# Reading a Charged and Greasy Patch: Designing a Minibinder for a YCII-Related Domain

## The target and its site

The target is a YCII-related domain-containing protein from the bacterium Janthinobacterium sp. AD80. The sequence used here may be one domain of it.

Target sequence: MNDYIIFMHDDTETPVDVATPAWDSYFAMLRASGRFCGGSSIDAGVCVHRSGQAREVTPHLSGYIRVQAESIDDAKRLLIGNPVLNAGGTLEIRELPQD

The binder is a minibinder of 89 residues, and it began as this sequence.

Starting binder: SIRKKKYIALFEKIAKLVRANAGKGSKKQIDEIADLQLDILDEVNSRKFKKAFKDFKKLLDLIEKYLGKDSKEVREKVKEYRKILKAIN

A model of the two together, with the target as the first chain:
Amino acid sequence: MNDYIIFMHDDTETPVDVATPAWDSYFAMLRASGRFCGGSSIDAGVCVHRSGQAREVTPHLSGYIRVQAESIDDAKRLLIGNPVLNAGGTLEIRELPQD
Amino acid sequence: SIRKKKYIALFEKIAKLVRANAGKGSKKQIDEIADLQLDILDEVNSRKFKKAFKDFKKLLDLIEKYLGKDSKEVREKVKEYRKILKAIN
Repeated sequence: MNDYIIFMHDDTETPVDVATPAWDSYFAMLRASGRFCGGSSIDAGVCVHRSGQAREVTPHLSGYIRVQAESIDDAKRLLIGNPVLNAGGTLEIRELPQD
Repeated sequence: SIRKKKYIALFEKIAKLVRANAGKGSKKQIDEIADLQLDILDEVNSRKFKKAFKDFKKLLDLIEKYLGKDSKEVREKVKEYRKILKAIN
């Protein structure tokens, strides 16, 4: 099992509200799978740099989840039922290295 | 569009059916179904409706084959969803 972070972007064709039955159903499925490792919405932020020339805050992130899966393909399958994906938004999957 | 919304609604009905009956299939069979579900969702969201329609038919055939052998409920739902699929176009 590998550890993945999945960023949800804000590029959906239709708005996706956060506290909906579709989200409740999706998270119920994730918890029942035994693979859910947490998640949160992502809101405003700042970048900090020692010299004051920080990079721009990454603009398109609306939330994330963390999952355990056997591969990126296995992680993609956990996205079935995700309201952002159903609304045509982008899901960005990255592996988190284990020590 | 109205057609895209109808395809997404059917997709969600099918996803619920698969989730409720996943225990009737092997991991390989469920993964094959899931991969096709992901392809369909991409096709619908990209408005590739001809390809989506073809892949929905294939998906319903796989669900019936893998999950419907010992479940009258699954077979009846697949029949219902084939009718919905034809009505979208």

The target's site mixes charge with grease. R35, K76 and R77 bring positive charge, E13, E70 and D74 bring negative charge, and M29, I80 and L85 offer hydrophobic surface. Around L85, some of the target's backbone is also open to hydrogen bonds.

The starting binder met this surface with two helices and the loop after them. On helix 1, K4 formed a salt bridge with the target's E13, E12 hydrogen-bonded to N86, and R19 lay against M29. On helix 2, D31 and D35 both paired with R77, L38 sat over K76, R77 and I80, and L41 touched L85 and N86. N45 hydrogen-bonded to the backbone of L85, and R47, in the loop, formed a second salt bridge with E13.

Everything below, structures and outcomes alike, was computed by modelling each complex and judging its interface; nothing was measured in a lab. Each design was compared with the current lead, meaning the best design up to that point, and replaced it only if predicted to be better.

## Helix 2 against R77 and L85

The first design carried A34L. A34 sits midway along helix 2, where its small side chain rested against the target's R77. Leucine is much larger and greasier. For A34L, the predicted outcome was a loss of affinity, so the starting binder stayed the lead. The model did not settle on a reliable placement for L34, so the contacts cannot say why. One possibility is that the extra bulk had no good place to go.

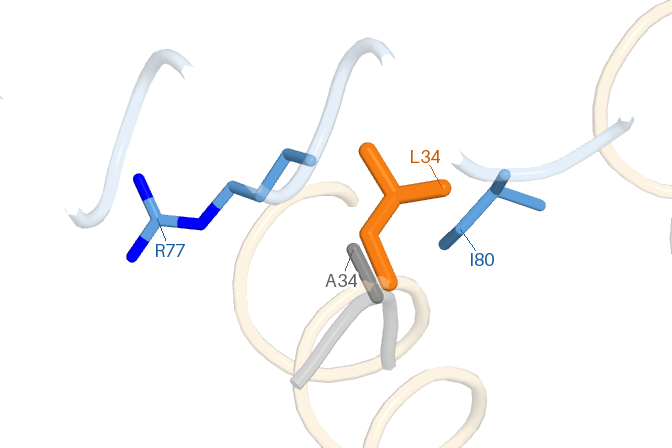
A34L in close-up, with the old side chain in gray, the new one orange, and the target's R77 and I80 in blue. Each close-up shows one of several predicted models, with close polar atoms joined by dashes; a bond that most other predictions lack is treated as absent in the text.

The next mutation was L41V, further along the same helix. L41 touched the target's L85 and N86, and valine is a slightly smaller hydrophobic residue. Incorporating L41V was predicted to boost affinity, and the design became the current lead. V41 kept its contact with L85 but let go of N86, which was now met by F11 on helix 1. A likely reason is that a more compact side chain let the two helices share this surface better.

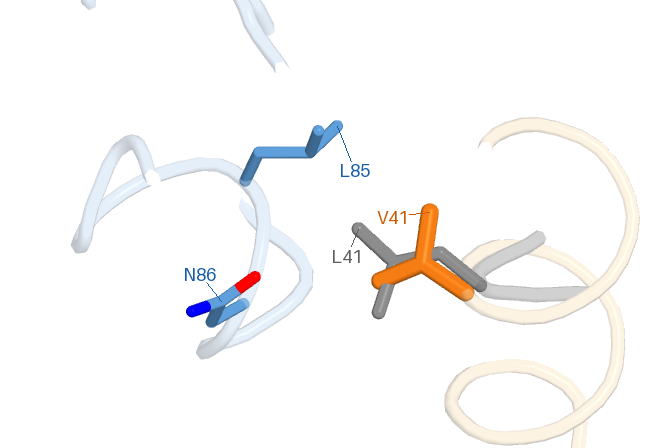
L41V in close-up beside the target's L85 and N86.

Two mutations then arrived together, D35L/R47A. D35, on helix 2, held a salt bridge with the target's R77, and R47, in the loop, held one with E13. Both replacements are uncharged. With this pair on the binder, predicted affinity decreased sharply relative to the current lead, which was kept. Neither new side chain was placed with confidence. Losing two charge pairs at once probably explains the drop, but this design cannot divide the blame between them.

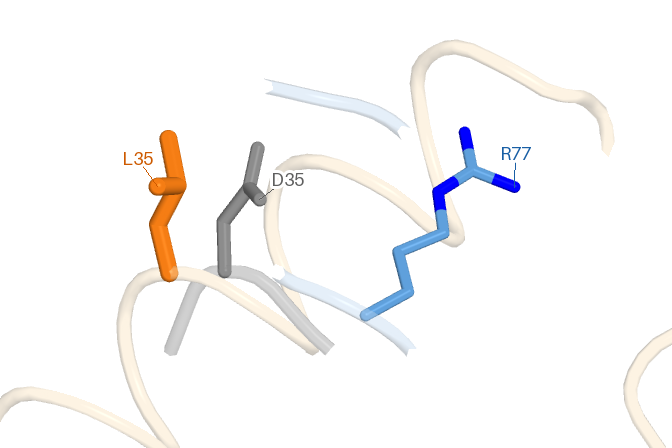
The D35L half of the double mutant, shown with the target's R77.

A34L then came back, this time on the lead that carried V41. A34 still touched only R77. We would flag this version as probably looser than the current lead, so alanine stayed. This time L34 was placed clearly, touching both R77 and I80. More contact came with a worse prediction, and the contacts alone do not explain it.

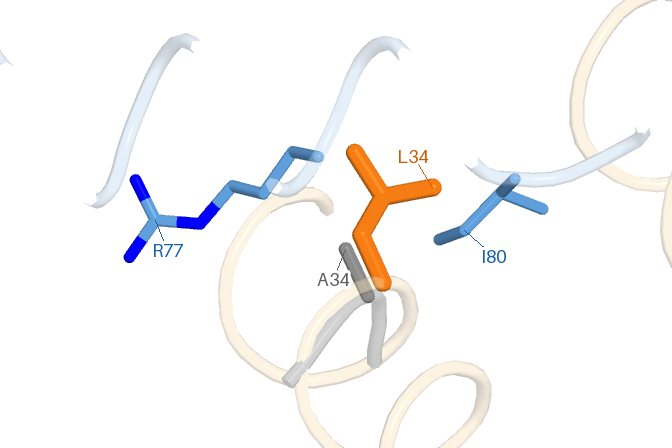
A34L on the V41 background, with the target's R77 and I80.

## From the start of helix 2 to the loop

K28 lies near the start of helix 2 and had no steady contact with the target. K28A removed its long, charged side chain. From what the model said, the mutation likely had no effect on binding, and the lead was unchanged. A28 made no steady contact either, which fits a position that sits outside the interface.

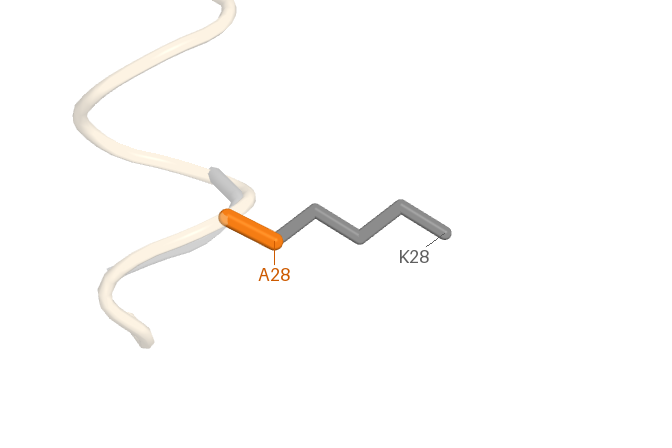
K28A in close-up, with no target residue near enough to be drawn.

N45, towards the far end of helix 2, did more. In the current lead its side chain hydrogen-bonded to the backbone of the target's L85 and N86, and it also rested against G88. N45A kept the position small but took away the polar group. Introduced into this binder, N45A was predicted to be a severe setback for binding, and it was not carried forward. The model gave no trustworthy position for A45. Alanine's side chain cannot make those hydrogen bonds, which is the likely reason for the fall.

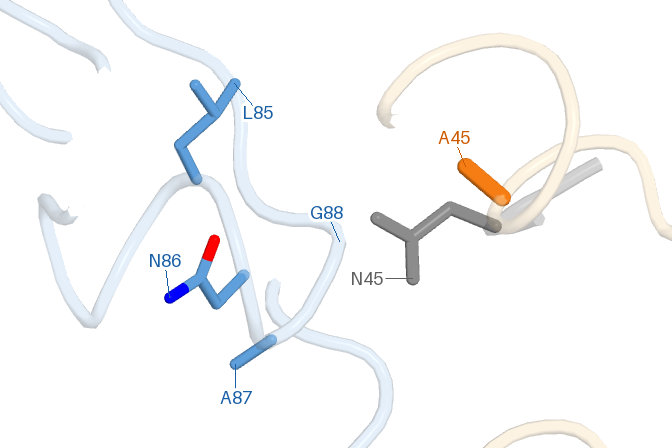
N45A in close-up, with the target's L85, N86, A87 and G88.

R47D followed in the loop, at the residue that paired with the target's E13. The mutation swapped a positive charge for a negative one. For R47D, the predicted outcome was a loss of affinity, and R47 stayed. D47 made no steady contact with the target. Two acids repel rather than attract, so the loss of the salt bridge is a reasonable explanation.

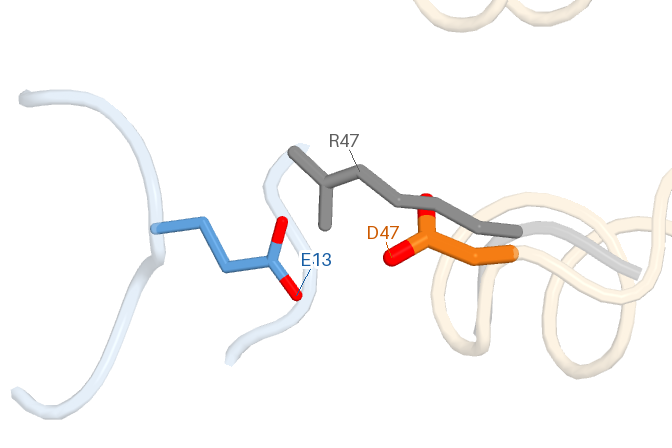
R47D in close-up, with the target's E13.

The next design joined K27R/N45R. K27, at the start of helix 2, sat close to the target's R77, a neighbour of like charge, while N45 held its hydrogen bonds to the backbone of L85 and N86. Both positions received the larger, positively charged arginine. Incorporating the pair was predicted to reduce affinity greatly, and the lead stood. R27 actually gained salt bridges with E70 and D74, though it also sat near R35. R45 reached only the backbone of G88, and the salt bridge between R47 and E13 disappeared. The lost bonds to L85 and N86 may have outweighed the new charge pairs, but with two mutations made together that remains a guess.

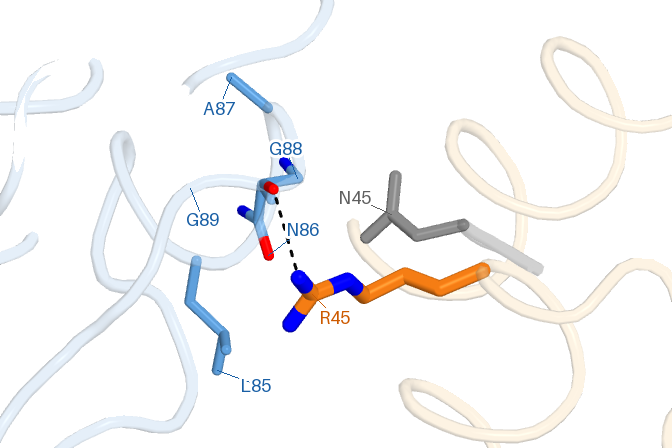
The N45R half of the double mutant, with the target's L85, N86, A87, G88 and G89.

## Around L85, N86 and R77

At position 41, the lead's valine touched the target's L85. V41I added one carbon to it. With V41I on the binder, predicted affinity matched that of the current lead, so valine was kept. I41 touched both L85 and N86, yet the extra contact brought no predicted gain. Valine and isoleucine both branch right beside the backbone, and leucine does not, so that shared shape may be what suits this spot.

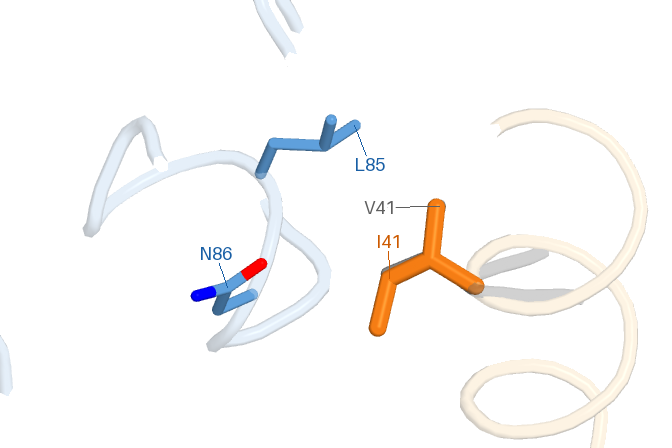
V41I in close-up, with the target's L85 and N86.

K5E reversed a charge near the start of helix 1. K5 had no steady contact with the target. We would flag K5E as probably indistinguishable from the current lead, which did not change. E5 made no steady contact either, so even a swap from positive to negative seems to matter little here.

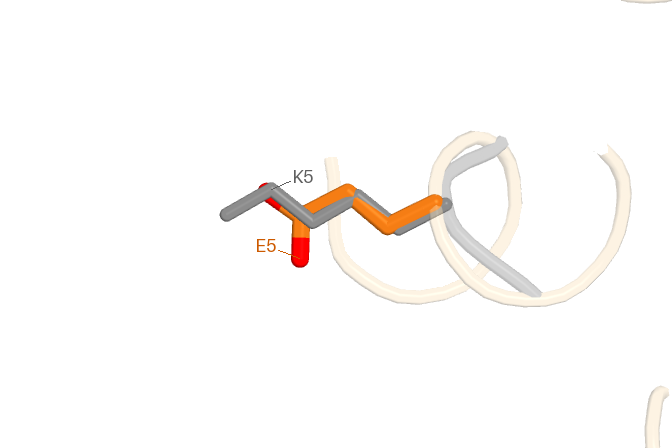
K5E in close-up, with no target residue near enough to be drawn.

I8, about one turn further along helix 1, lay against the target's N86. I8V trimmed a single carbon from it. From what the model said, I8V likely diminished binding, and isoleucine remained. V8 made only a marginal contact with N86. The shorter side chain probably left this part of the interface less well filled.

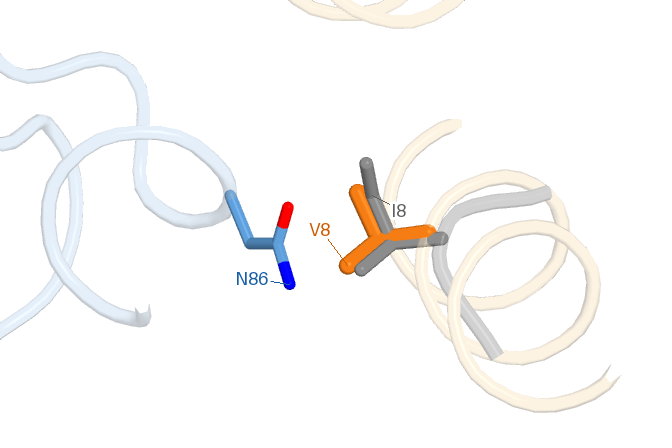
I8V in close-up, with the target's N86.

D31E/D35N changed both of the binder's acids that faced the target's R77. D31 and D35 each formed a salt bridge with it, although D31 also sat near D74, a neighbour of like charge. Glutamate keeps the negative charge on a longer side chain, while asparagine is close to aspartate in size but neutral. Introduced into this binder, the pair was predicted to be a setback for binding, and both aspartates stayed. E31 still lay against R77 but no longer formed a salt bridge, and N35 offered a hydrogen bond instead of a charge pair. K27 gained a salt bridge with E70, which evidently did not make up the difference. Weaker charge pairing with R77 is the likely cause, though the two mutations cannot be separated.

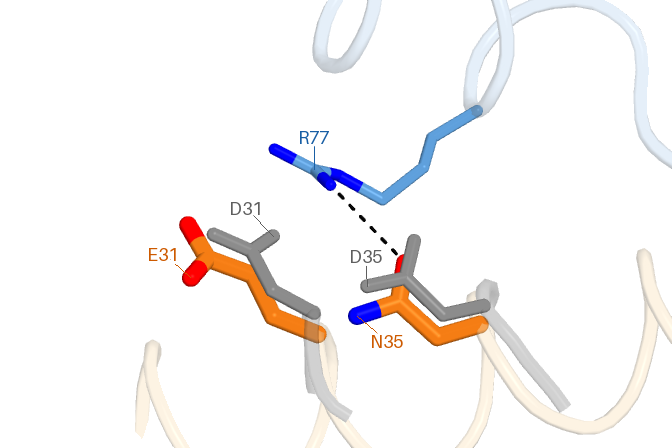
D31E/D35N in close-up, with the target's R77.

## From M29 to the acidic residues

R19W/K24L altered the far end of helix 1. R19 lay against the target's M29, while K24 had no steady contact. Tryptophan is large, flat and aromatic, and leucine is greasy and uncharged. For R19W/K24L, the predicted outcome was a gain of affinity, and the design became the current lead. W19 kept the contact with M29, L24 still touched nothing steadily, and F11 now reached I80 as well. An aromatic ring is a natural partner for a hydrophobic methionine, so W19 is the likelier source of the gain, but K24L was never tested apart from it.

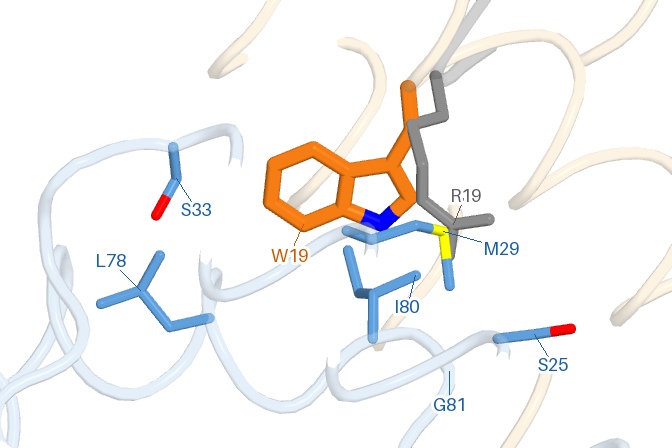
R19W in close-up, with the target's S25, M29, S33, L78, I80 and G81.

L38E placed a charge in the middle of helix 2. L38 covered the target's K76, R77 and I80. Glutamate could in principle pair with the two basic residues, but it gives up the hydrophobic surface. Incorporating L38E was predicted to reduce affinity severely, and leucine was kept. The model found no dependable position for E38. The likely reason is that a charged group is a poor substitute for grease next to I80, whatever it might offer the basic residues.

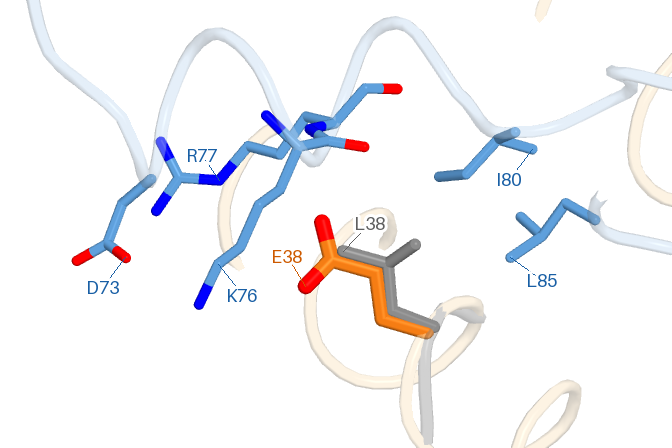
L38E laid onto the earlier design's pose, with the target's D73, K76, R77, I80 and L85.

K4N acted near the start of helix 1, where K4 held its salt bridge with the target's E13. Asparagine is shorter and neutral. With K4N on the binder, predicted affinity decreased relative to the current lead, so lysine stayed. N4 made no steady contact, and F11 lost its touch on I80. The missing charge pair with E13 is the simplest explanation.

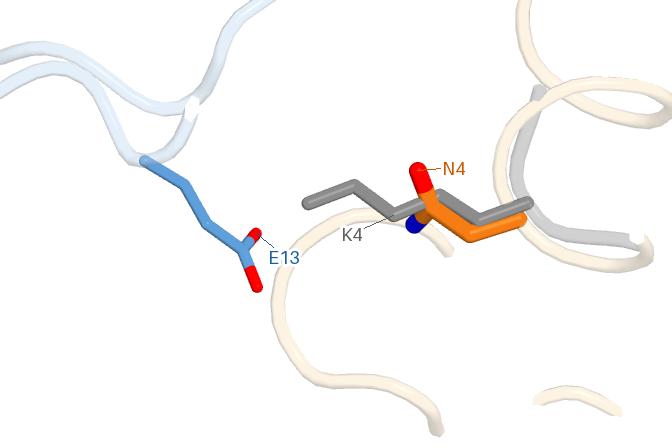
K4N in close-up, with the target's E13.

K27I returned to the start of helix 2. In the current lead, K27 formed a salt bridge with the target's D74, even though R35 and R77 sat close by with the same charge as its own. Isoleucine removes both the attraction and the repulsion. We would flag K27I as probably much looser than the current lead, and it was set aside. I27 made no steady contact, and F11 again lost I80. On balance, the attraction to D74 seems to have been worth more than relief from the nearby arginines.

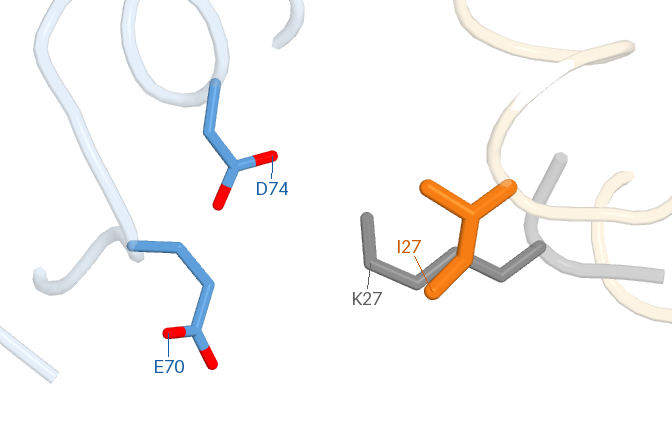
K27I in close-up, with the target's E70 and D74.

A34L then appeared once more, now on the lead carrying V41, W19 and L24. A34 still rested against R77 alone. From what the model said, A34L likely enhanced binding, and it was carried forward. L34 touched R77 and I80, as it had on the earlier V41 background. What differed was its surroundings: W19 now also reached L78 and I80, and its side chain hydrogen-bonded to the backbone of I80. F11 lost I80 and E12 lost its hydrogen bond to N86, so the gain came at some cost. Leucine probably helped here because it had a large hydrophobic neighbour sharing I80.

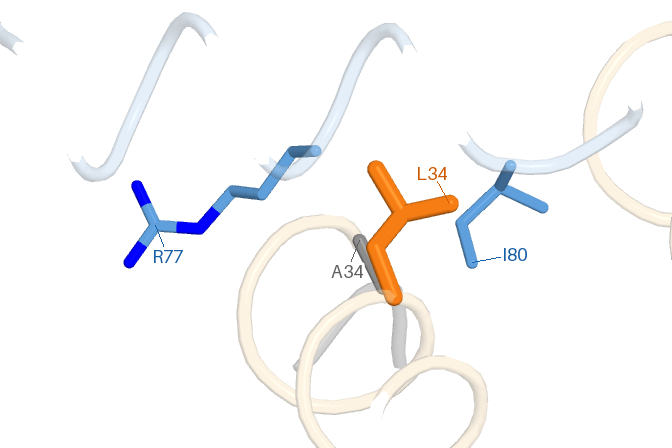
A34L on the W19 background, with the target's R77 and I80.

## The final design

That last design was the overall best, and it was predicted to bind far better than the starting binder. It differs from the start by R19W, K24L, A34L and L41V.

Final binder: SIRKKKYIALFEKIAKLVWANAGLGSKKQIDEILDLQLDIVDEVNSRKFKKAFKDFKKLLDLIEKYLGKDSKEVREKVKEYRKILKAIN

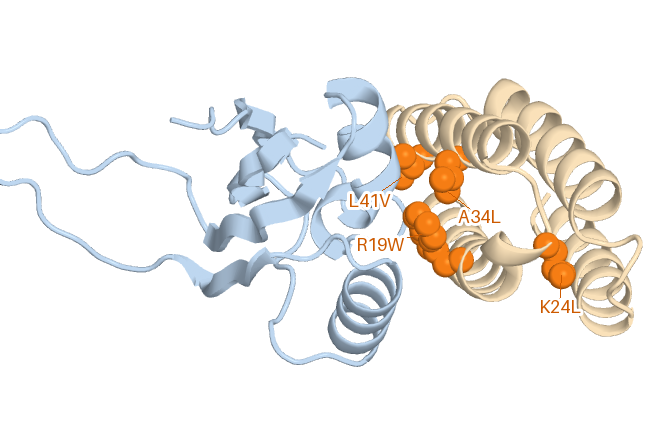
The whole final complex, with the target in pale blue, the binder in pale orange, and the side chains that differ from the start as orange spheres.

## What this target wants from a binder

The predictions favor a binder that matches each part of this surface in kind. Near the target's E13 they favor positive charge. K4 and R47 both supplied it, and K4N and R47D, each tested alone, were both predicted to be worse. K27 also looks best left as a lysine facing D74, since the greasy isoleucine fared much worse. Arginine there was only tried alongside N45R, so it remains an open question.

R77 appears to want acids. Both designs that altered D35 lost ground, and one of them altered D31 as well, but a second mutation was always present. Keeping both aspartates is the safer reading rather than a proven rule.

The hydrophobic centre around I80 favors L38, and a charge there should be avoided. Position 41 favors a branched residue, valine or isoleucine, over leucine. Position 8 favors the full size of isoleucine over valine. Position 45 favors asparagine, whose side chain hydrogen-bonds to the backbone of L85 and N86; alanine there was predicted to be far worse.

Position 34 teaches the subtlest lesson. The same leucine was predicted to hurt twice and then to help once W19 and L24 were in place. A larger hydrophobic residue there is favored only with the right neighbours, so a mutation that fails early can be worth another look after the interface around it has changed. W19 itself looks valuable against M29, L78 and I80, with the caveat that it arrived together with K24L.

Finally, K5 and K28 made no steady contact with the target, and changing them made little predicted difference. Effort is better spent on the residues that face the site.